The target was acylphosphatase from Pseudomonadota.

Target sequence: MARTVHVIVFGKVQGVGYRAWTEYKARMAGLSGWVRNRRDGTVEALFSGEPDVVDAMAQACSRGPRLSAVEDVVTTEREEEPAPGFQVLPTA

Starting nanobody (VHH), numbered sequentially along the chain: EVQLVESGGGLVQPGRSLTLSCAASGFLSRYKMVGWYRQAPGKQRELVAAISSKRKFYADSVKGRFTISRDNAKNSIYLQMNSLRPEDTALYYCAARLRRLSKTYWGQGTQVTVSS

Here is the predicted structure of the unmutated complex.
């Protein structure tokens, strides 16, 4: 059974390569979902796949790419599964 | 450790407003993240709004209708809920966290029911 988590990343996380880093890591891990910037300054993502892999990805978001300064990562379980593949979505 | 107590829930008609309050024991200023979650019957708990440092997040379903605030001097967290809809019916929980990767503290919840 796939596990899906919704993630909000707070901090200095926009303009630092966060979305590209997330897309790369998620695709290498075989995860489905998406990532996007939000106009409120956060990065939002959805990760779906093998439970242990999803948990590891959410943990990795606490570090982020080298130029980021992550303040907090808030995760919430979701029931739905996204379409296969991982996408970068337009800023919301 | 912090104890959180929510209040302000109730039964209201669609379109009306409510303000939820969350009283924190101790120094709320120590907690970098505060937030409101909700859980509707048969659903998983979802994040409604959060403050981390000076940045705010709102779920898409409540953006423009709800406002989160914190008052560190009064050790209180607030959720102003305007234009309430039946879909907002849920048990609302206050939450606080010292820093990333630390334990999240939860209140017991306050029920909001939006019905004609």
């Amino acid at each position: 059974m796939a596990r899906t988590v919704h993630v909000i990343v707070f901090g200095k996380v926009q303009g630092v390569g966060y979305r590209a880093w997330t897309e790369y890591k998620a695709r290498m891990a075989g995860l489905s979902g998406w990532v996007r910037n939000r106009r409120d300054g956060t990065v939002e993502a959805l990760f779906s796949g093998e439970p242990d892999v999803v948990d590891a990805m959410a943990q990795a978001c606490s570090r982020g790419p080298r130029l980021s300064a992550v303040e907090d990562v808030v995760t919430t379980e979701r029931e739905e599964e996204p379409a296969p593949g991982f996408q970068v979505l337009p800023t919301a | 450790e912090v104890q959180l107590v929510e209040s302000g829930g109730g039964l209201v008609q669609p379109g009306r407003s409510l303000t939820l309050s969350c009283a924190a024991s101790g120094f709320l200023s120590r907690y970098k993240m505060v937030g409101w979650y909700r859980q509707a019957p048969g659903k998983q708990r979802e994040l409604v709004a959060a403050i981390s440092s000076k940045r705010k997040f709102y779920a898409d379903s409540v953006k423009g209708r709800f406002t989160i605030s914190r008052d560190n001097a009064k050790n209180s967290i607030y959720l102003q809920m305007n234009s309430l809809r039946p879909e907002d019916t849920a048990l609302y929980y206050c939450a606080a966290r010292l820093r990333r990767l630390s334990k999240t503290y939860w209140g017991q919840g306050t029920q909001v029911t939006v019905s004609s």

Every statement about binding here comes from a prediction of the interface, with structures and outcomes alike computed rather than measured.

## Mutant 1: positions 53 and 56

S to T at position 53 plus K to R at position 56, versus the starting design: predicted equivalent. In CDR2, S53 had hydrogen-bonded to target E71, which threonine only grazed. Lysine and arginine at 56 both hardly reached target D40, while binder R55 gained a hydrogen bond to the backbone of target G11. The start remained the incumbent.

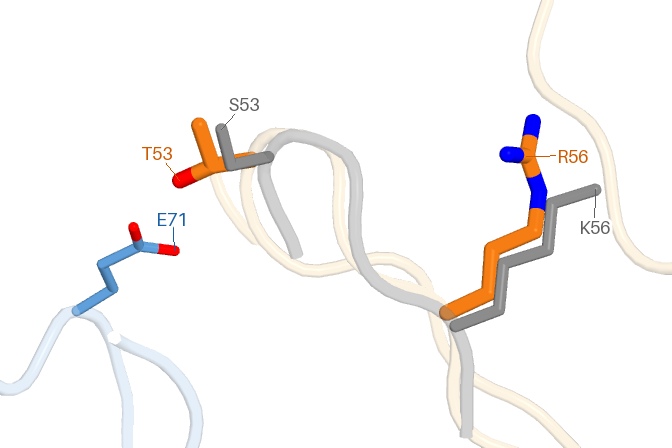
S to T at position 53 and K to R at position 56 with target E71, with old side chains gray, new ones orange and target residues blue. Throughout, dashed lines are the polar contacts of just the one model drawn; the discussion ignores those that don't recur across predictions.

## Mutant 2: position 55

With R to Y at position 55, predicted affinity was maintained. The arginine had rested against target F10. Tyrosine kept that contact, spread onto target G11 and E71, and hydrogen-bonded to the G11 backbone, while binder M33 also reached F10. The wider footprint brought no clear benefit, and the mutation was not kept.

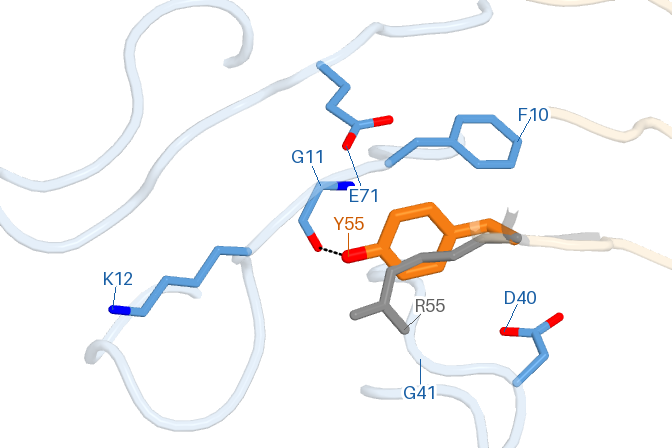
R to Y at position 55, with target F10, G11, G41 and E71.

## Mutant 3: position 100

For R to E at position 100, the predicted verdict was an equivalent binder. This CDR3 arginine had hydrogen-bonded to the backbone of target V70 and leaned on target D72. Glutamate bonded to target S62 instead and stayed against D72 despite their shared negative charge. Binder K32 also came against D72, perhaps softening the repulsion. The incumbent stayed.

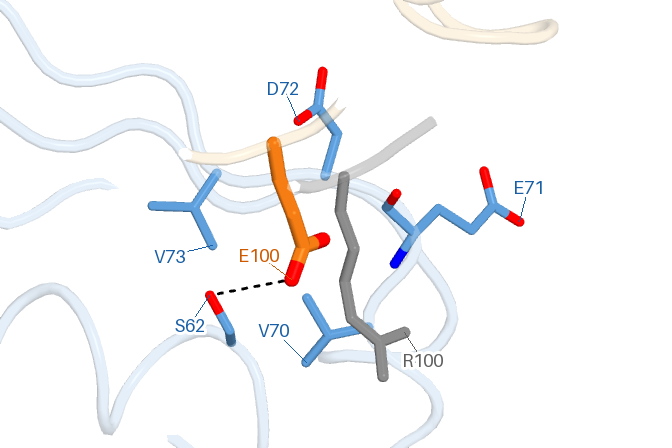
R to E at position 100, with target S62, V70 and D72.

## Mutant 4: positions 32 and 57

K to N at position 32 plus F to Y at position 57, against the incumbent: predicted stronger. In CDR1, K32 had no lasting partner, whereas asparagine hydrogen-bonded to target D72. In CDR2, tyrosine covered target I8, F10 and R38 just as phenylalanine had. Binder M33 gained contact with target F10 and binder R55 with target G41, while binder R100 stopped leaning on D72.

The new hydrogen bond may have helped, but neither mutation was tried alone, so the credit belongs to the pair. Both were carried forward.

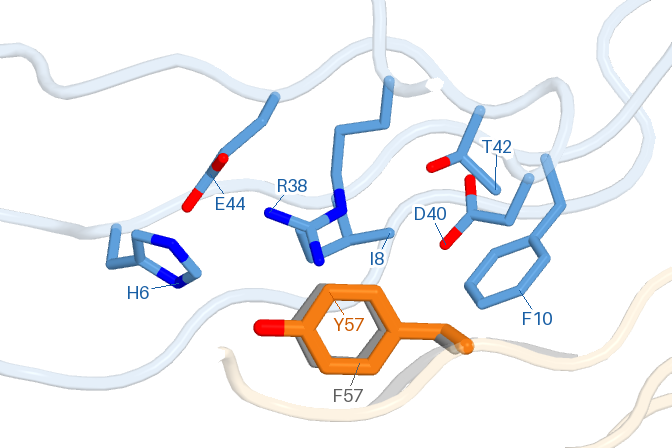
F to Y at position 57, with target I8, F10, R38 and their neighbors.

## Mutant 5: position 55

Predicted affinity increased greatly with R to Q at position 55. In the incumbent, the arginine simply lay against target G41. Glutamine hydrogen-bonded to the backbones of target G11 and G41 and nestled against G41 and T42.

Glycines leave their backbone accessible, and a neutral amide that both donates and accepts hydrogen bonds probably suited that patch. Tyrosine had also bonded to G11 without benefit, albeit in an earlier background, which suggests that bridging to G41 mattered. Binder A50 also gained contact with target F10, and binder S52 a hydrogen bond to target E71. This mutant became the incumbent.

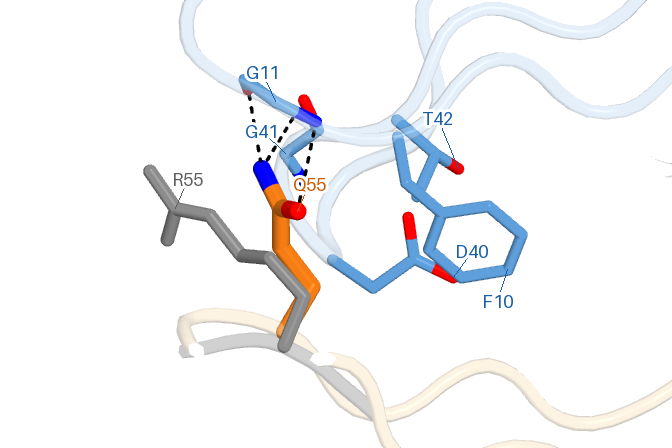
R to Q at position 55, with target F10, G11, G41 and T42.

## Mutant 6: position 52

The computed verdict on S to H at position 52 was an impaired binder. Like serine, histidine touched target F10 and hydrogen-bonded to target E71, and it also pressed against E71. The losses lay around it: binder S53 gave up its backbone hydrogen bond to E71, binder A50 left F10, and binder M33 left target D72. The ring probably kept this part of CDR2 from seating closely. Serine was retained.

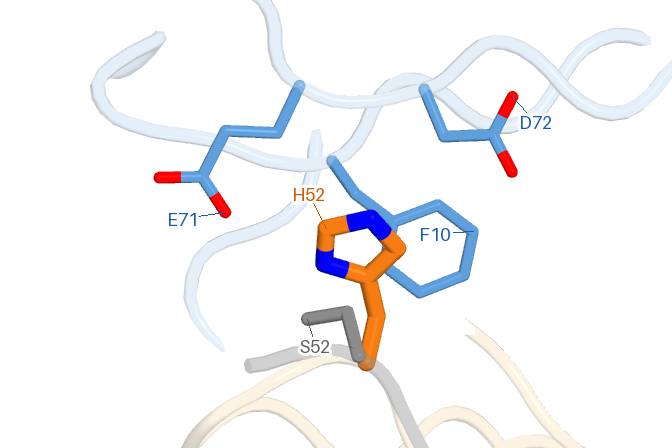
S to H at position 52, with target F10, E71 and D72.

## Mutant 7: positions 33 and 52

M to L at position 33 plus S to Y at position 52, versus the incumbent: predicted weaker. Leucine kept methionine's contacts with target F10, D72 and V74. Tyrosine lay across target F10, E71 and D72 and still bonded to E71, but binder S53 lost both backbone and side-chain hydrogen bonding to that glutamate. Crowding at 52 was again plausible, though leucine could have contributed. Neither mutation was kept.

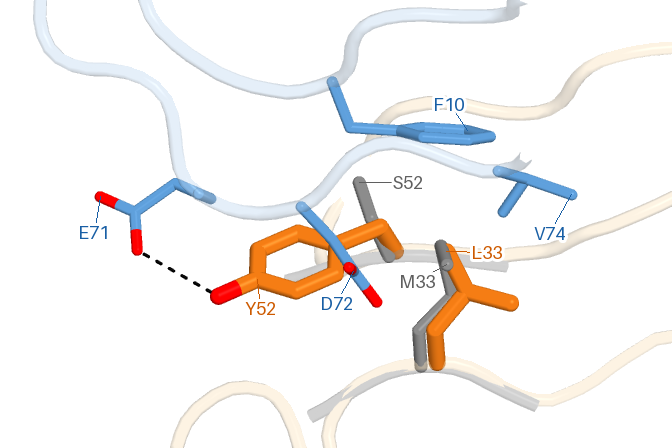
M to L at position 33 and S to Y at position 52, with target F10, E71, D72 and V74.

## Mutant 8: position 33

With M to V at position 33, modelled affinity increased. Valine met the same target residues as methionine: F10, D72 and V74. Binder Q55 settled against target G11, while framework L47 lost contact with target V74. These contacts did not really explain the gain, although a short, rigid hydrophobe may have fitted the strand surface with less loss of flexibility. V33 joined the incumbent.

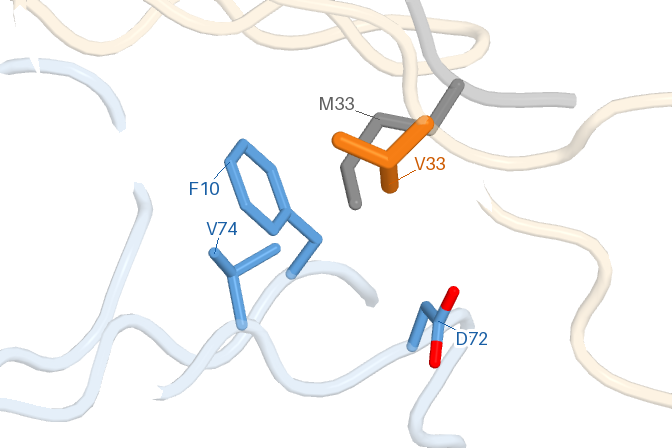
M to V at position 33, with target F10, D72 and V74.

## Mutant 9: position 99

For R to S at position 99, the prediction was an equivalent binder. This CDR3 arginine had hydrogen-bonded to the backbones of target S62, V70 and E71 and lain along E71 and D72. Serine kept only the E71 bond and the D72 contact. Binder A50 and Q55 also lost their packing against target F10 and G11, respectively. The arginine's network was apparently worth less than it looked, but the incumbent stood.

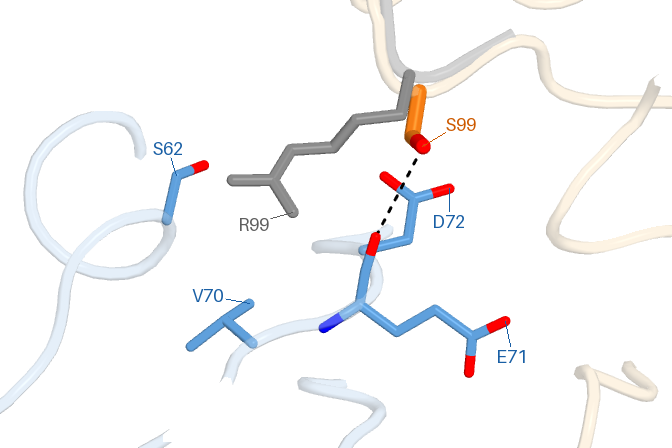
R to S at position 99, with target S62, V70, E71 and D72.

## Mutant 10: position 32

N to T at position 32, compared with the incumbent: predicted equivalent. By this stage N32 only brushed target E71 and D72. Threonine sat against D72 and hydrogen-bonded to it, possibly doing little more than replacing a bond to water. Asparagine stayed.

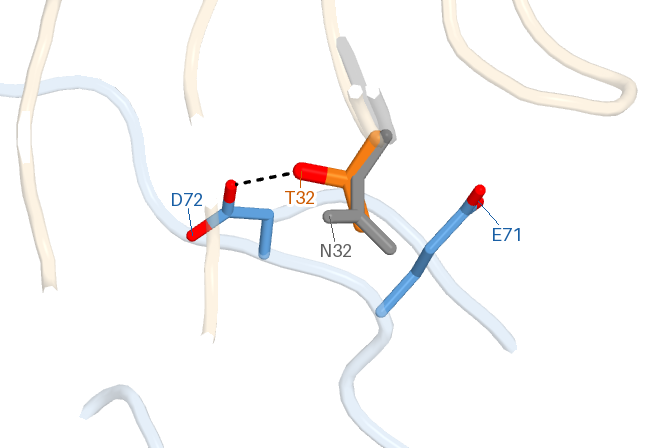
N to T at position 32, with target E71 and D72.

## Mutant 11: position 97

Expected affinity held steady with R to H at position 97. This CDR3 arginine had lain against target D72, forming a salt bridge with it and a hydrogen bond to the backbone of target V73. Histidine hydrogen-bonded to D72 and touched both D72 and target V74.

Binder N32 gained a bond to the target E71 backbone and framework Y37 one to target T76, while binder A50 left target F10. The salt bridge thus seemed replaceable, though R97 remained in the incumbent.

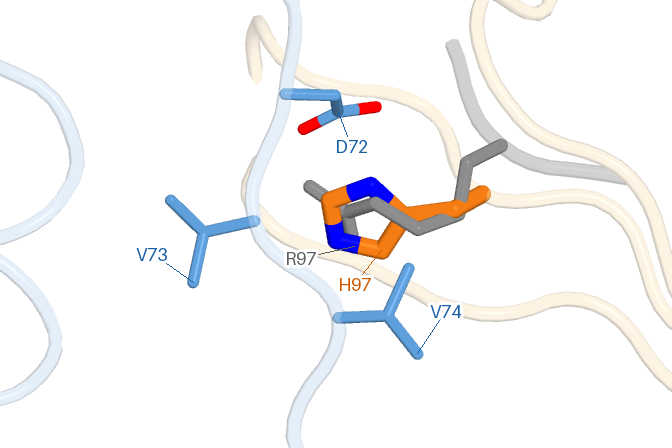
R to H at position 97, with target D72, V73 and V74.

## Mutant 12: position 53

The modelled verdict on S to R at position 53 was an equivalent binder. Serine had bonded to target E71 through its backbone and its hydroxyl. Arginine preserved the backbone bond and lay alongside E71 without forming a salt bridge, while binder Q55 reached target F10. The hydroxyl appeared dispensable, but the mutation was not adopted.

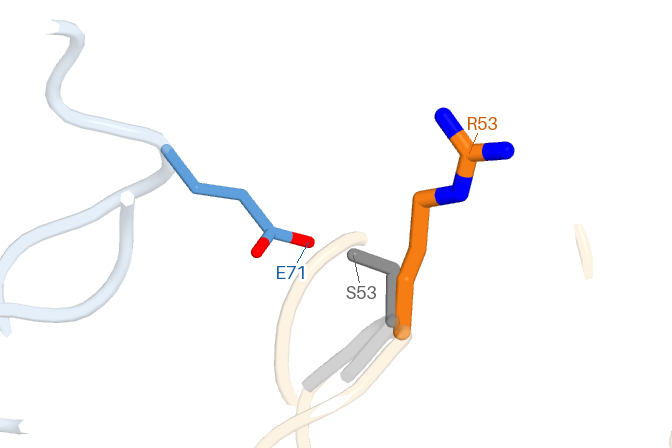
S to R at position 53, with target E71.

## Mutant 13: position 99

R to G at position 99, versus the incumbent: predicted equivalent. Glycine gave up the hydrogen bonds to target S62, V70 and E71 and scarcely reached target D72. Binder V33 also lost contact with target V74. One possible reading is that the cost of ordering and desolvating arginine had offset its bonds. The incumbent was unchanged.

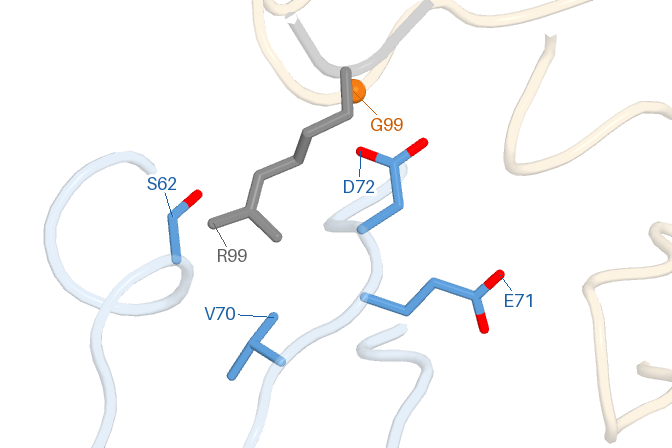
R to G at position 99, with target S62, V70, E71 and D72.

## Mutant 14: position 97

Predicted affinity decreased with R to Y at position 97. Tyrosine still rested on target D72 but lost the salt bridge and the bond to the target V73 backbone. Binder N32 and Y37 gained the same hydrogen bonds as in the histidine mutant. Since arginine and histidine both made a polar bond to D72 and tyrosine did not, leaving that carboxylate without a partner at 97 was a likely cause. R97 stayed.

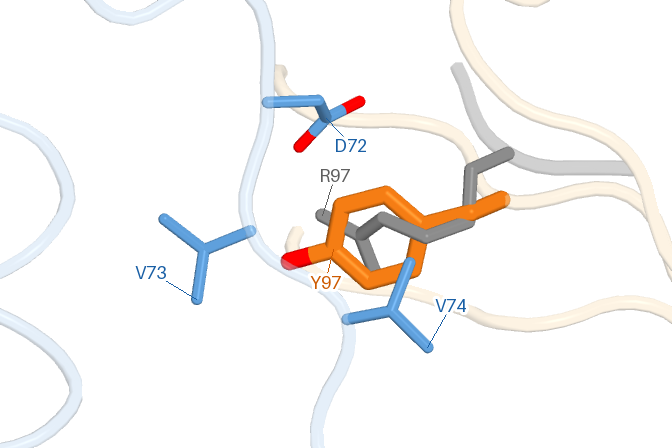
R to Y at position 97, with target D72, V73 and V74.

## Mutant 15: positions 52 and 57

For S to I at position 52 plus Y to F at position 57, the predicted verdict was a severely impaired binder. S52 had engaged target F10 and E71, and Y57 had covered target I8, F10 and R38. The mutant could not be placed reliably on the target, so there were no new contacts to interpret. Phenylalanine had occupied that patch in the start, making the branched, nonpolar isoleucine the likelier suspect, but the effects were not separated. Both mutations were dropped.

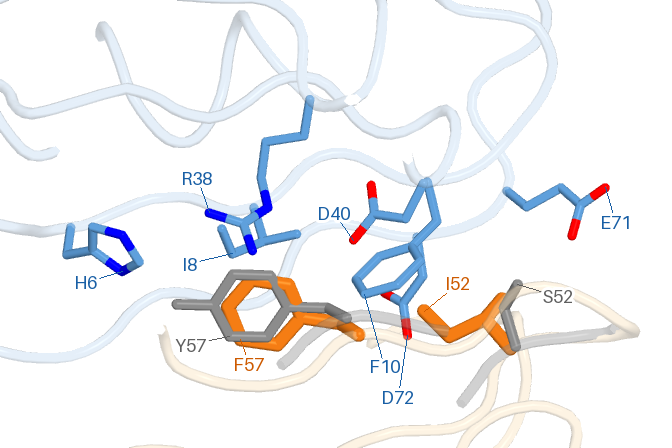
S to I at position 52 and Y to F at position 57, with target I8, F10, R38 and E71.

## Mutant 16: position 99

R to K at position 99, against the incumbent: computed to be equivalent. Lysine retained the charge, the hydrogen bonds to the target V70 and E71 backbones, and the contact with target E71 and D72, losing only the bond to target S62. This matched the tolerance for serine and glycine here. Arginine was retained.

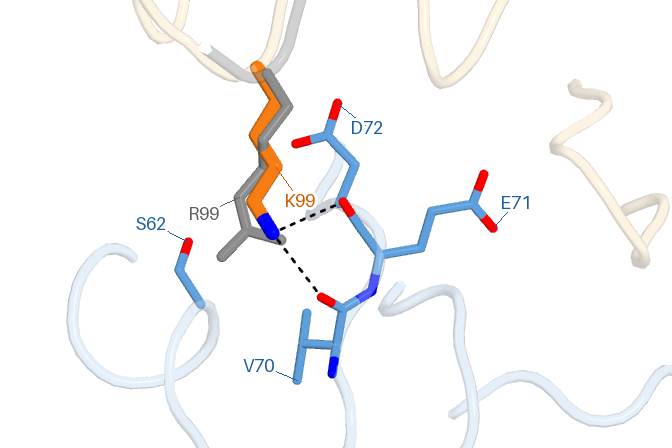
R to K at position 99, with target S62, V70, E71 and D72.

## Mutant 17: positions 33 and 52

With V to Y at position 33 and S to M at position 52, predicted affinity fell sharply. Tyrosine kept target F10 and V74 but lost target D72. Methionine spread over target F10, E71 and D72 without serine's hydrogen bond to E71. Binder S53 lost its backbone bond to E71, binder A50 left F10, and binder Q55 left target T42.

New contacts from binder Q44, L47 and R100, to target E77, V74 and S62 respectively, did not compensate. Added bulk probably disturbed the seating of CDR2, though either mutation could have been responsible. Neither was carried forward.

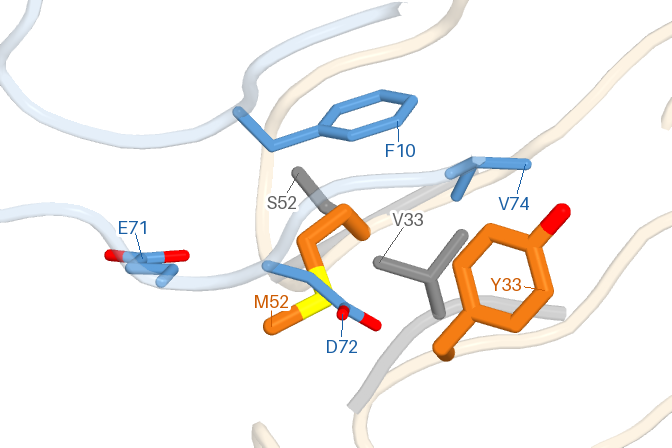
V to Y at position 33 and S to M at position 52, with target F10, E71, D72 and V74.

## Mutant 18: position 58

The prediction for Y to Q at position 58 was an equivalent binder. Both residues hydrogen-bonded to target R38 through their own backbone, which presumably made the side chain unimportant. The incumbent stood.

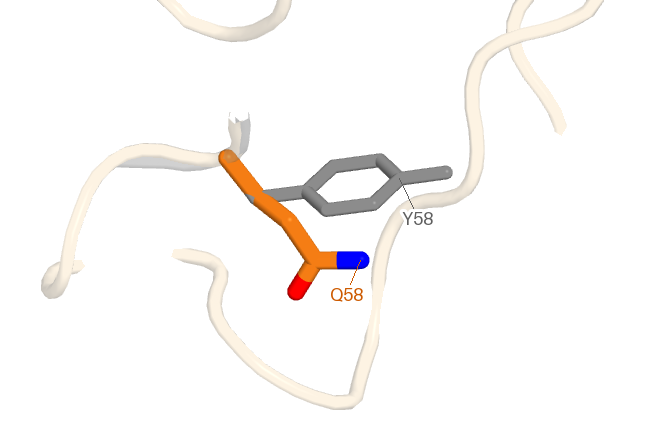
Y to Q at position 58, with no target residue near enough to be drawn.

## The final design and what the target favored

The best design was mutant 8, predicted to bind far better than the start. It carried K to N at position 32, M to V at position 33, R to Q at position 55 and F to Y at position 57.

Final sequence: EVQLVESGGGLVQPGRSLTLSCAASGFLSRYNVVGWYRQAPGKQRELVAAISSKQKYYADSVKGRFTISRDNAKNSIYLQMNSLRPEDTALYYCAARLRRLSKTYWGQGTQVTVSS

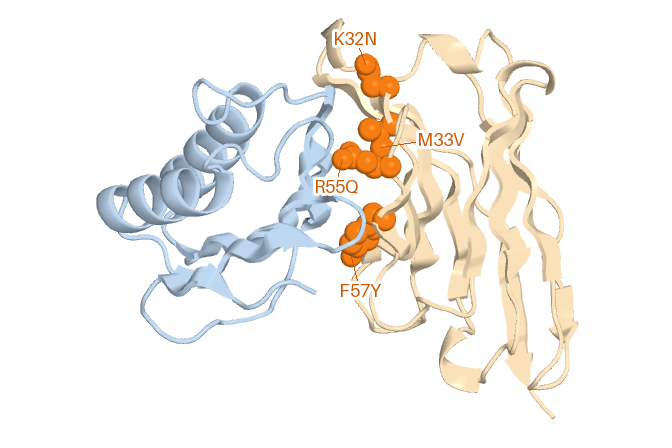
The whole final complex, with the target pale blue, the binder pale orange and side chains that differ from the start as orange spheres.

The predictions favored a close fit over target I8, F10 and V74, with polar partners around that hydrophobic patch. On the binder, this meant compact valine at 33, glutamine at 55 to bridge the backbones of target G11 and G41, and small, polar serine at 52 beside target F10 and E71. Position 97 did best with a side chain that bonded to target D72, either arginine or histidine.

An aromatic ring at binder position 57 covered target I8, F10 and R38, and framework D60 formed salt bridges with target R36 and R38, although neither a nonaromatic 57 nor a replacement for D60 was tried. Binder positions 53, 58, 99 and 100 tolerated quite different side chains, and 32 took threonine as readily as asparagine.

The predictions argued against tyrosine at 97 and, most consistently, against bulk at 52. Every mutant that enlarged that serine, alone or alongside another mutation, was predicted to bind more weakly, even when the larger residue itself touched more of the target.